Engineer: The target is a cupin domain-containing protein from a Betaproteobacteria bacterium: MSKPKPVRRLVTMDDERGTSRTVEDGPAPDVRTDPARPGFSSTLIWATDRSPARIANRLPAIGDTMAPPPGGSLCRIVALPPDRGRSFIMQKTCTLDFCIVLEGAVTLILDTEEVQLSAGDVVVQRGTRHSWSNRSDRICILAISSHDATEAAHA

The starting minibinder is: MRKLTPKVREAFDAFLEYMEYMAKNGLPFDESHGEEYSKLYNALSPEEQKVFHELVDEWLDSR

Co-folded model of the target and the binder:
Amino acid sequence: MSKPKPVRRLVTMDDERGTSRTVEDGPAPDVRTDPARPGFSSTLIWATDRSPARIANRLPAIGDTMAPPPGGSLCRIVALPPDRGRSFIMQKTCTLDFCIVLEGAVTLILDTEEVQLSAGDVVVQRGTRHSWSNRSDRICILAISSHDATEAAHA
Amino acid sequence: MRKLTPKVREAFDAFLEYMEYMAKNGLPFDESHGEEYSKLYNALSPEEQKVFHELVDEWLDSR
Repeated sequence: MSKPKPVRRLVTMDDERGTSRTVEDGPAPDVRTDPARPGFSSTLIWATDRSPARIANRLPAIGDTMAPPPGGSLCRIVALPPDRGRSFIMQKTCTLDFCIVLEGAVTLILDTEEVQLSAGDVVVQRGTRHSWSNRSDRICILAISSHDATEAAHA
Repeated sequence: MRKLTPKVREAFDAFLEYMEYMAKNGLPFDESHGEEYSKLYNALSPEEQKVFHELVDEWLDSR
């Protein structure tokens, strides 16, 4: 099984004098894979546990989670391998998601249609039922920022 | 032709339970379902992992 490409994560913070600095710079440490989808990975970049986010003098402990904390947010980089049209399950979460295609191509599958997307395209997913399918012959890289929401669409 | 050992059966059943959970609830708040099936998968031999992947492919094709 191929290793996922590391995602460089740079974290900044003001020091105690208010001077901006880099406090972490290296491979983001929390990478999840899925045995059922060889080549799939999800790299946790950051999470917040409230809105507005709290920025303190020390780095928070970021939990190991696939969904944003209540009232918070979650940012991840997702690698989607070619799947030969074998889309994964349809999913629906009570979140507002910003999904950006960083590399490659992917098909967004909705109940009513399928949408072809390529690098540079953006999806604002407003709690809708969906799935992703990488019908190309290359890896697709998505950046996904998920924000905890109320009253997912009732359709 | 392929060997459906008890371990493969257990791992695949856990995969299906996880898929059903995600279908009803979306991406999980609770990682315990995903951790359990991954643990069972990682306990499989390489030959058993190959059978597991064949079962997953068949399941995906049948949907």

Analyst: All structures and binding effects here are computed, and would take experiments to confirm.

Engineer: The first step pairs E35D with R63F. Binder Glu35 sits near the like-charged target Asp64, and Arg63 hydrogen-bonds to the backbone of target Ser87. What happens?

Analyst: The pair comes out behind in the prediction, with no reliable placement on the target. Losing the hydrogen bond may matter, but the two effects cannot be separated.

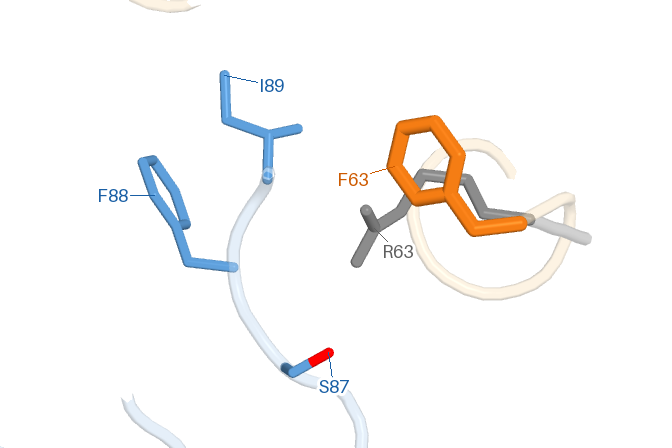
R63F near target Ser87, Phe88 and Ile89, with the old side chain gray, the new one orange and target residues blue. Each close-up shows one of several predicted models, with close polar atoms joined by dashes; a bond that most other predictions lack is treated as absent in the text.

Engineer: What about H53L in helix 3? The histidine touches target Pro35 and Pro38 and hydrogen-bonds to the Pro35 backbone.

Analyst: Predicted binding is about the same, so the starting design remains the template. Leucine meets target Ala36, and binder Tyr37 loses its bond there. New contacts from binder Phe15 and Leu60 to target Phe88 may offset the losses.

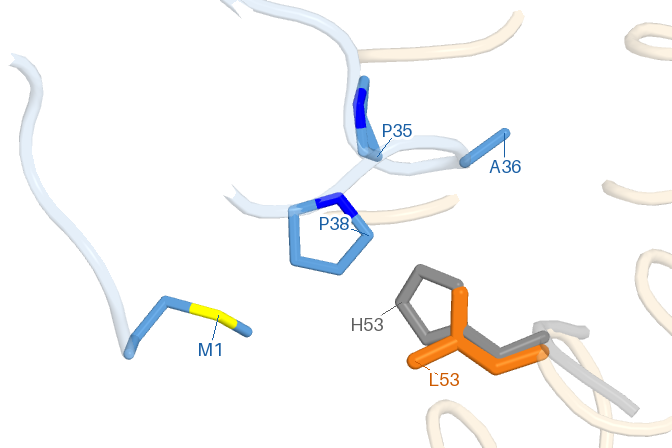
H53L with target Met1, Pro35, Ala36 and Pro38.

Engineer: And G26I? This loop glycine makes a backbone-to-backbone hydrogen bond with target Lys92.

Analyst: The calculation is essentially indifferent. Isoleucine finds no lasting partner, but binder Asn25 now touches Lys92 and bonds to its backbone, perhaps compensating.

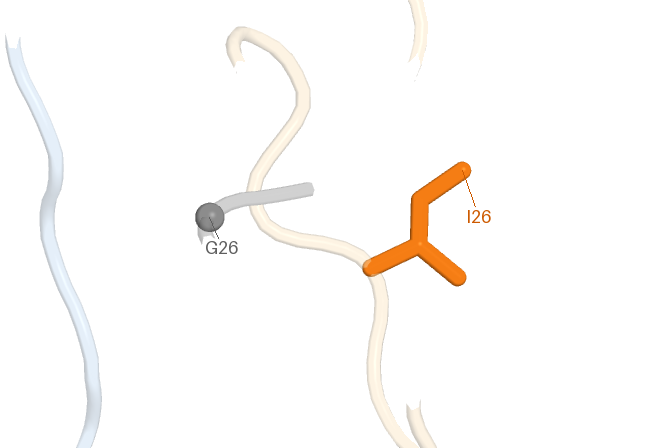
G26I, with the old binder laid onto the new pose and no target residue near enough to draw.

Engineer: How does Y41W fare, where the helix 2 tyrosine rests on target Pro35?

Analyst: It comes out level in the prediction. Tryptophan covers the same proline. Binder Phe15 and Phe52 gain contacts with target Phe88 and Ala36, possibly balanced by binder Glu31 approaching the negative target Asp64.

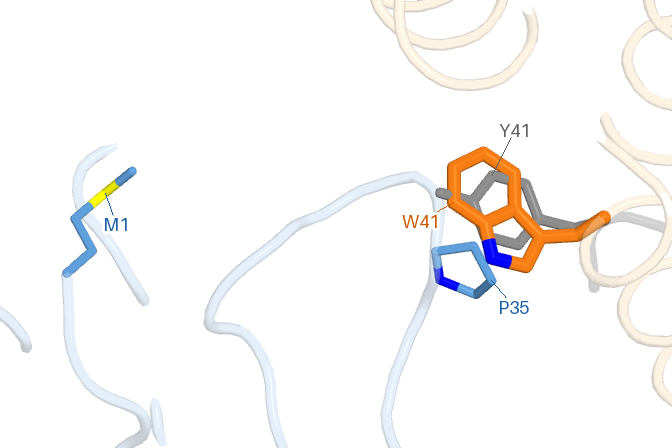
Y41W with target Met1 and Pro35.

Engineer: Next are W59L and L60N in helix 3. Trp59 only grazes target Ile89, and Leu60 brushes target Arg86 and Ser87.

Analyst: Together they are disfavored by the calculation, and the binding arrangement becomes uncertain. Such light contacts hardly explain it, though these hydrophobic residues might support the binder's own fold.

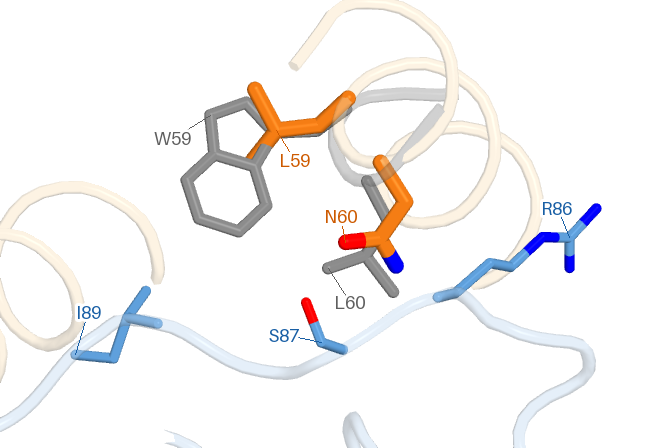
W59L and L60N laid onto the earlier design's pose, with target Arg86, Ser87 and Ile89.

Engineer: What does Y37H do? This helix 2 tyrosine lies against target Pro35 and hydrogen-bonds to target Asp34 and the Ala36 backbone.

Analyst: Predicted binding is weaker, and no dependable pose emerges. Histidine is probably too short to reproduce the bonds of the tyrosine.

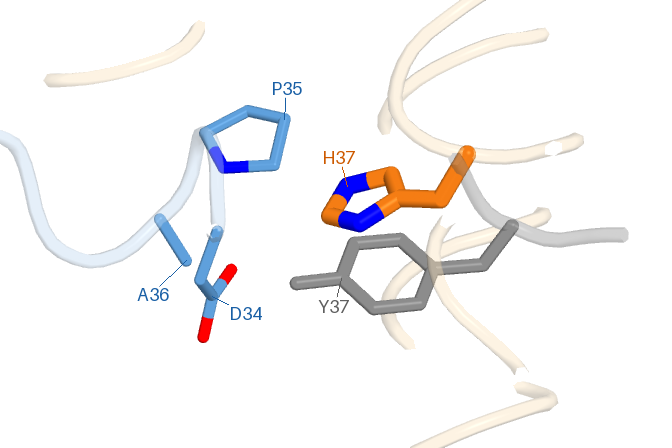
Y37H with target Asp34, Pro35 and Ala36.

Engineer: And G34F? Binder Gly34, also in helix 2, has no consistent contact with the target.

Analyst: The modelled interface improves greatly, and this becomes the template. Phenylalanine lies against target Asp34 and Pro35, likely filling space that glycine leaves empty. Replacing glycine may also steady the helix.

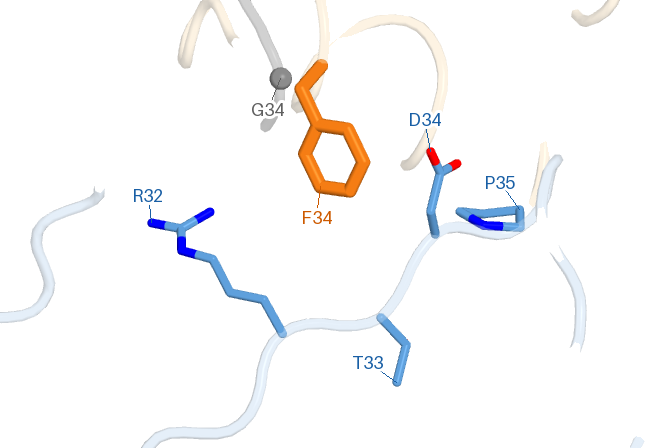
G34F with target Arg32, Thr33, Asp34 and Pro35.

Engineer: Then F34D replaces that ring on target Asp34 and Pro35 with an acid.

Analyst: It comes out far behind in the prediction. The aspartate holds no contact, and binder Glu31 loses a salt bridge to target Arg32, although binder Asp57 gains contact with target Arg86. A short, negative side chain seems poorly suited beside target Asp34.

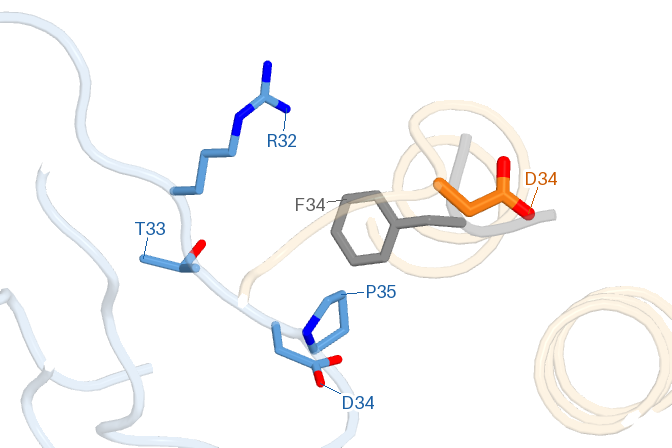
F34D with target Arg32, Thr33, Asp34 and Pro35.

Engineer: What about P28L? In the template, this loop proline sits against target Gln91 and Thr93.

Analyst: The mutation is computed to be unfavorable. Leucine keeps Gln91 but loses Thr93. Proline's rigid ring may shape the loop to meet both.

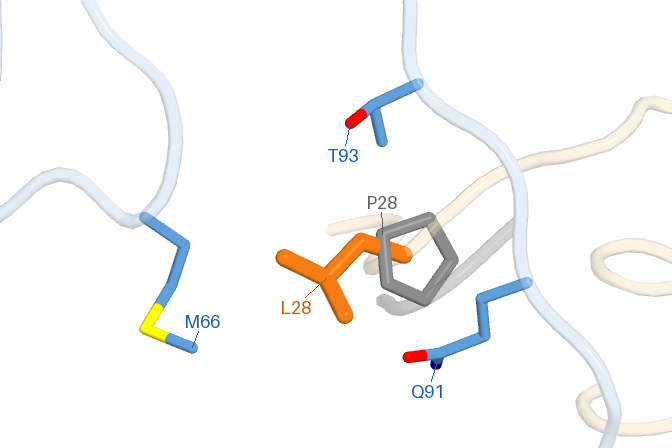
P28L with target Met66, Gln91 and Thr93.

Engineer: Y41F removes the hydroxyl from a tyrosine that contacts target Pro35. Does that register?

Analyst: Predicted binding hardly changes. The proline contact persists, and binder Tyr37 and Phe52 settle against target Ala36. Since tryptophan is tolerated too, an aromatic ring seems sufficient here.

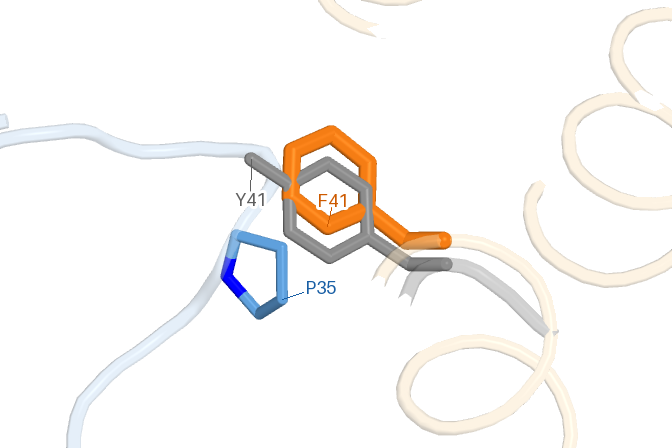
Y41F with target Pro35.

Engineer: Now P28E comes with F34L. The proline touches target Gln91 and Thr93, and the phenylalanine touches target Asp34 and Pro35.

Analyst: The modelled interface deteriorates. Glu28 keeps Gln91 and forms a salt bridge with target Arg76, while Leu34 reaches only Asp34. Binder Asp57 gains contact with target Arg86, but binder His53 loses its bond to Pro35. Reduced packing may outweigh the new bridge, though neither mutation is isolated.

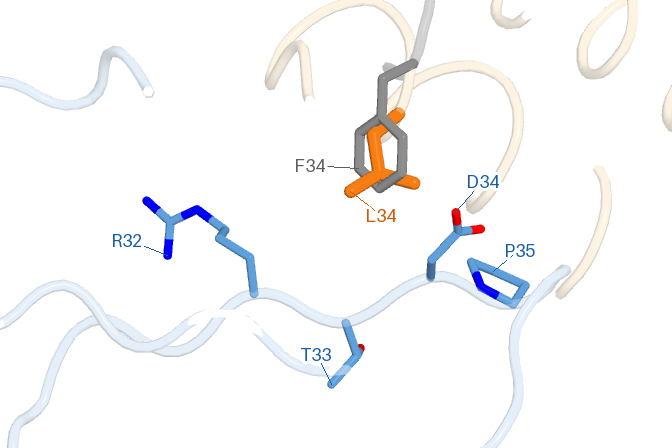
F34L with target Arg32, Thr33, Asp34 and Pro35.

Engineer: And P28L with E31D? Pro28 contacts target Gln91 and Thr93, while Glu31 in helix 2 pairs with target Arg32.

Analyst: The calculation disfavors the combination. Asp31 preserves the salt bridge, but Leu28 merely skims target Met66. P28L is unfavorable alone, so it could account for the result.

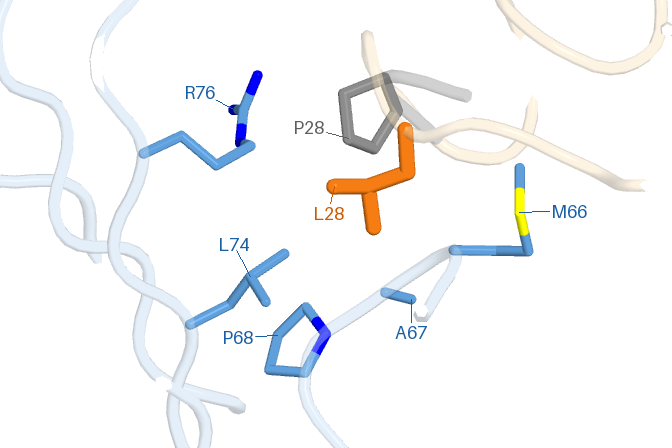
P28L, with the old binder laid onto the new pose, near target Met66, Ala67, Pro68, Leu74 and Arg76.

Engineer: How about L60I? In this template, the leucine leans on target Arg86.

Analyst: It gives weaker predicted binding. Isoleucine still touches Arg86, so the contacts offer no explanation. Branching near the backbone may suit the helix less well.

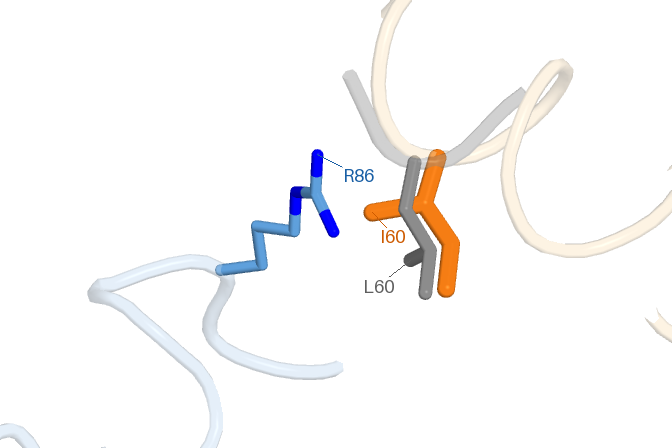
L60I with target Arg86.

Engineer: R63K changes the binder's terminal arginine, which bonds to the backbone of target Ser87. What follows?

Analyst: The prediction is about even, and the template stays. Lysine makes the same bond, so it seems an adequate substitute. Binder Phe52 also gains contact with target Ala36.

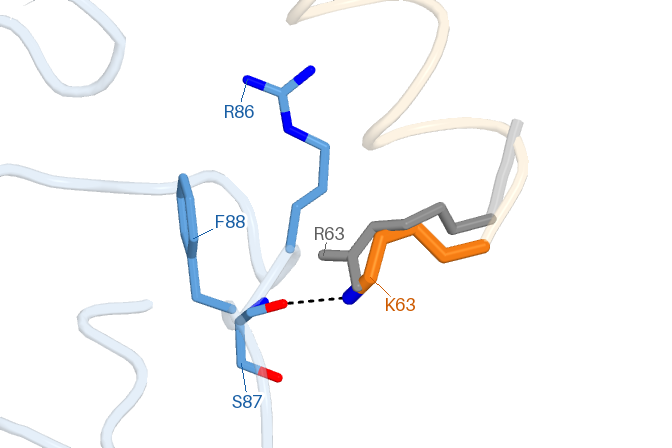
R63K with target Arg86, Ser87 and Phe88.

Engineer: What of F34A, putting a methyl group where the ring meets target Asp34 and Pro35?

Analyst: Predicted binding is much weaker. Alanine makes no stable contact, and binder Pro28 loses target Gln91. Alanine suits helices, so phenylalanine's advantage probably comes mainly from its packing.

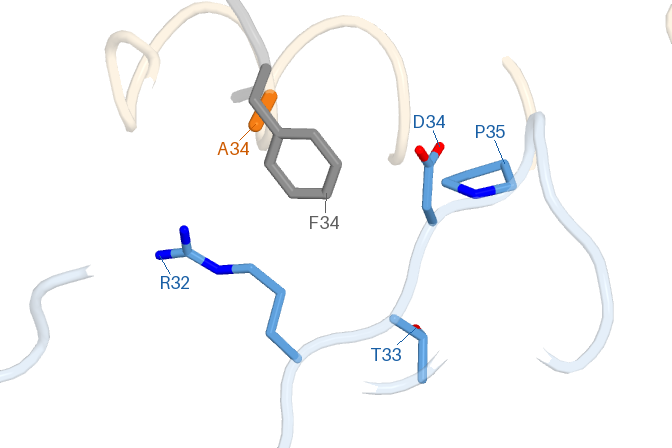
F34A with target Arg32, Thr33, Asp34 and Pro35.

Engineer: The next step combines P28E and E31D, at the proline on target Gln91 and Thr93 and the glutamate paired with target Arg32.

Analyst: This variant falls behind in the prediction. The salt bridge again survives, but Glu28 has no steady partner. That fits a preference for proline, without separating the two mutations.

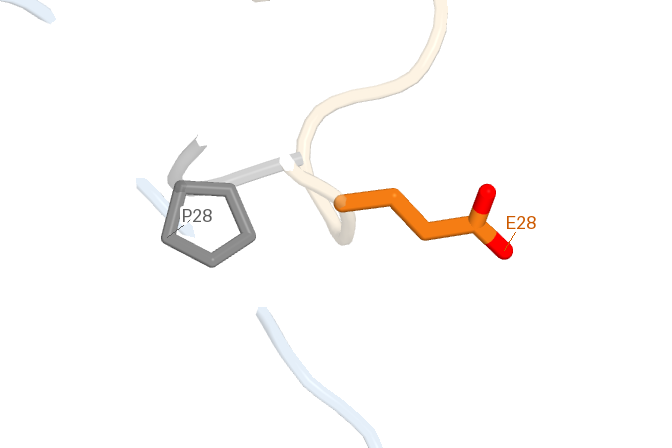
P28E, with the old binder laid onto the new pose and no target residue near enough to draw.

Engineer: And S38T? This helix 2 serine only just reaches target Pro35.

Analyst: It is favored by the calculation and joins the template. Threonine rests against Pro35, plausibly through its extra methyl group, while binder Phe34 gives up that proline and keeps target Asp34.

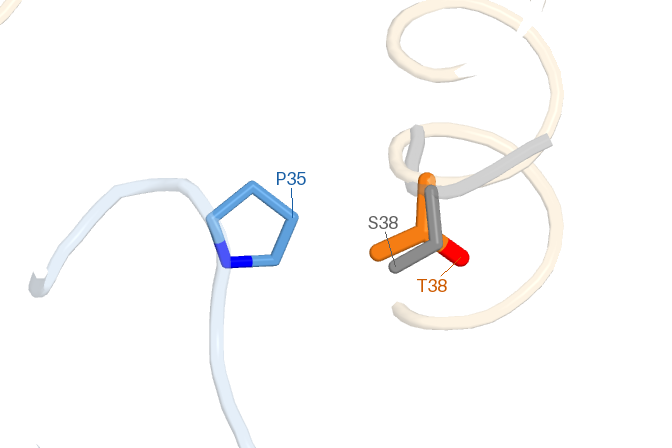
S38T with target Pro35.

Engineer: With Thr38 present, what does F34G do to the ring's position beside target Asp34?

Analyst: The modelled interface deteriorates sharply. Glycine holds no contact. Binder Pro28 loses target Thr93, which binder Leu27 picks up; binder Phe29 loses target Arg32; and binder Tyr37 loses its bond to target Ala36. The ring appears to help seat its neighbors.

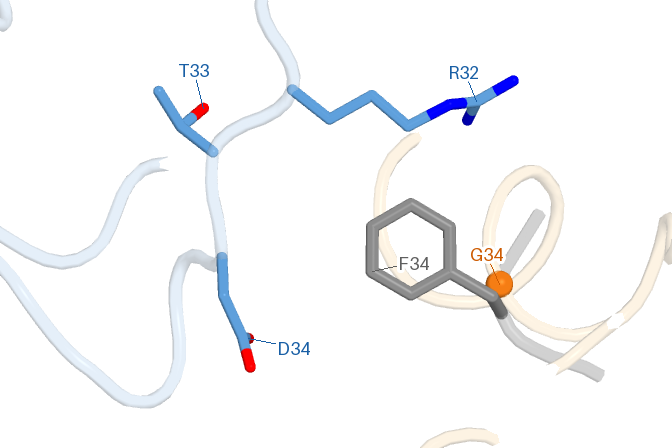
F34G with target Arg32, Thr33 and Asp34.

Engineer: What about E35K with F52W? Binder Glu35 now has no regular target partner, and Phe52 in helix 3 lightly touches target Ala36.

Analyst: The pair comes out ahead in the prediction and is kept. Trp52 covers target Pro35 and Ala36, while binder Tyr37 and Val56 lose their respective packing there. Lys35 makes no lasting contact. The larger ring may fit better, and lysine may ease repulsion from target Asp64, but neither can be credited alone.

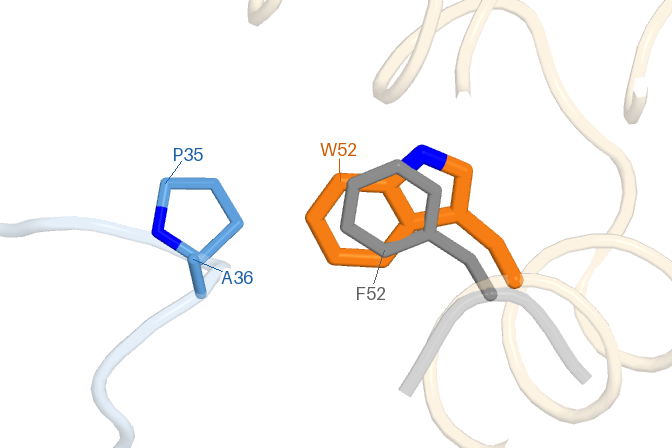
F52W with target Pro35 and Ala36.

Engineer: Which design is best overall?

Analyst: The one carrying G34F, E35K, S38T and F52W, which is far ahead of the start in the prediction and has a confidently modelled interface: MRKLTPKVREAFDAFLEYMEYMAKNGLPFDESHFKEYTKLYNALSPEEQKVWHELVDEWLDSR

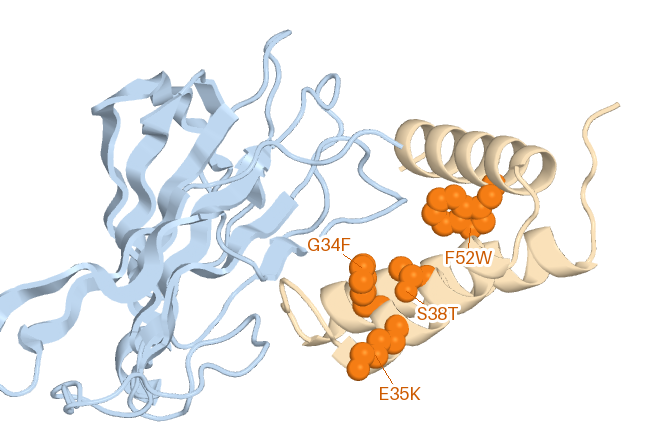
The final complex, with the target pale blue, the binder pale orange and side chains that differ from the start as orange spheres.

Engineer: So what does this target want from a binder?

Analyst: The predictions favor close coverage of the target loop from Asp34 to Ala36. On the binder, that means phenylalanine at 34 above all, a hydrogen-bonding tyrosine at 37, threonine at 38 and an aromatic ring at 41, with Trp52 and Lys35 favored as a pair.

Around that patch, binder Pro28 meets target Gln91 and Thr93, and an acid at binder position 31 pairs with target Arg32. Binder Met19 and Met22 cover target Phe88 and Ile89. Binder Asp57, Leu60 and Asp61 engage target Arg86, while arginine or lysine at 63 bonds to the target backbone.

The calculations disfavor small or acidic residues at binder position 34, histidine at 37, isoleucine at 60 and the variants that replace Pro28.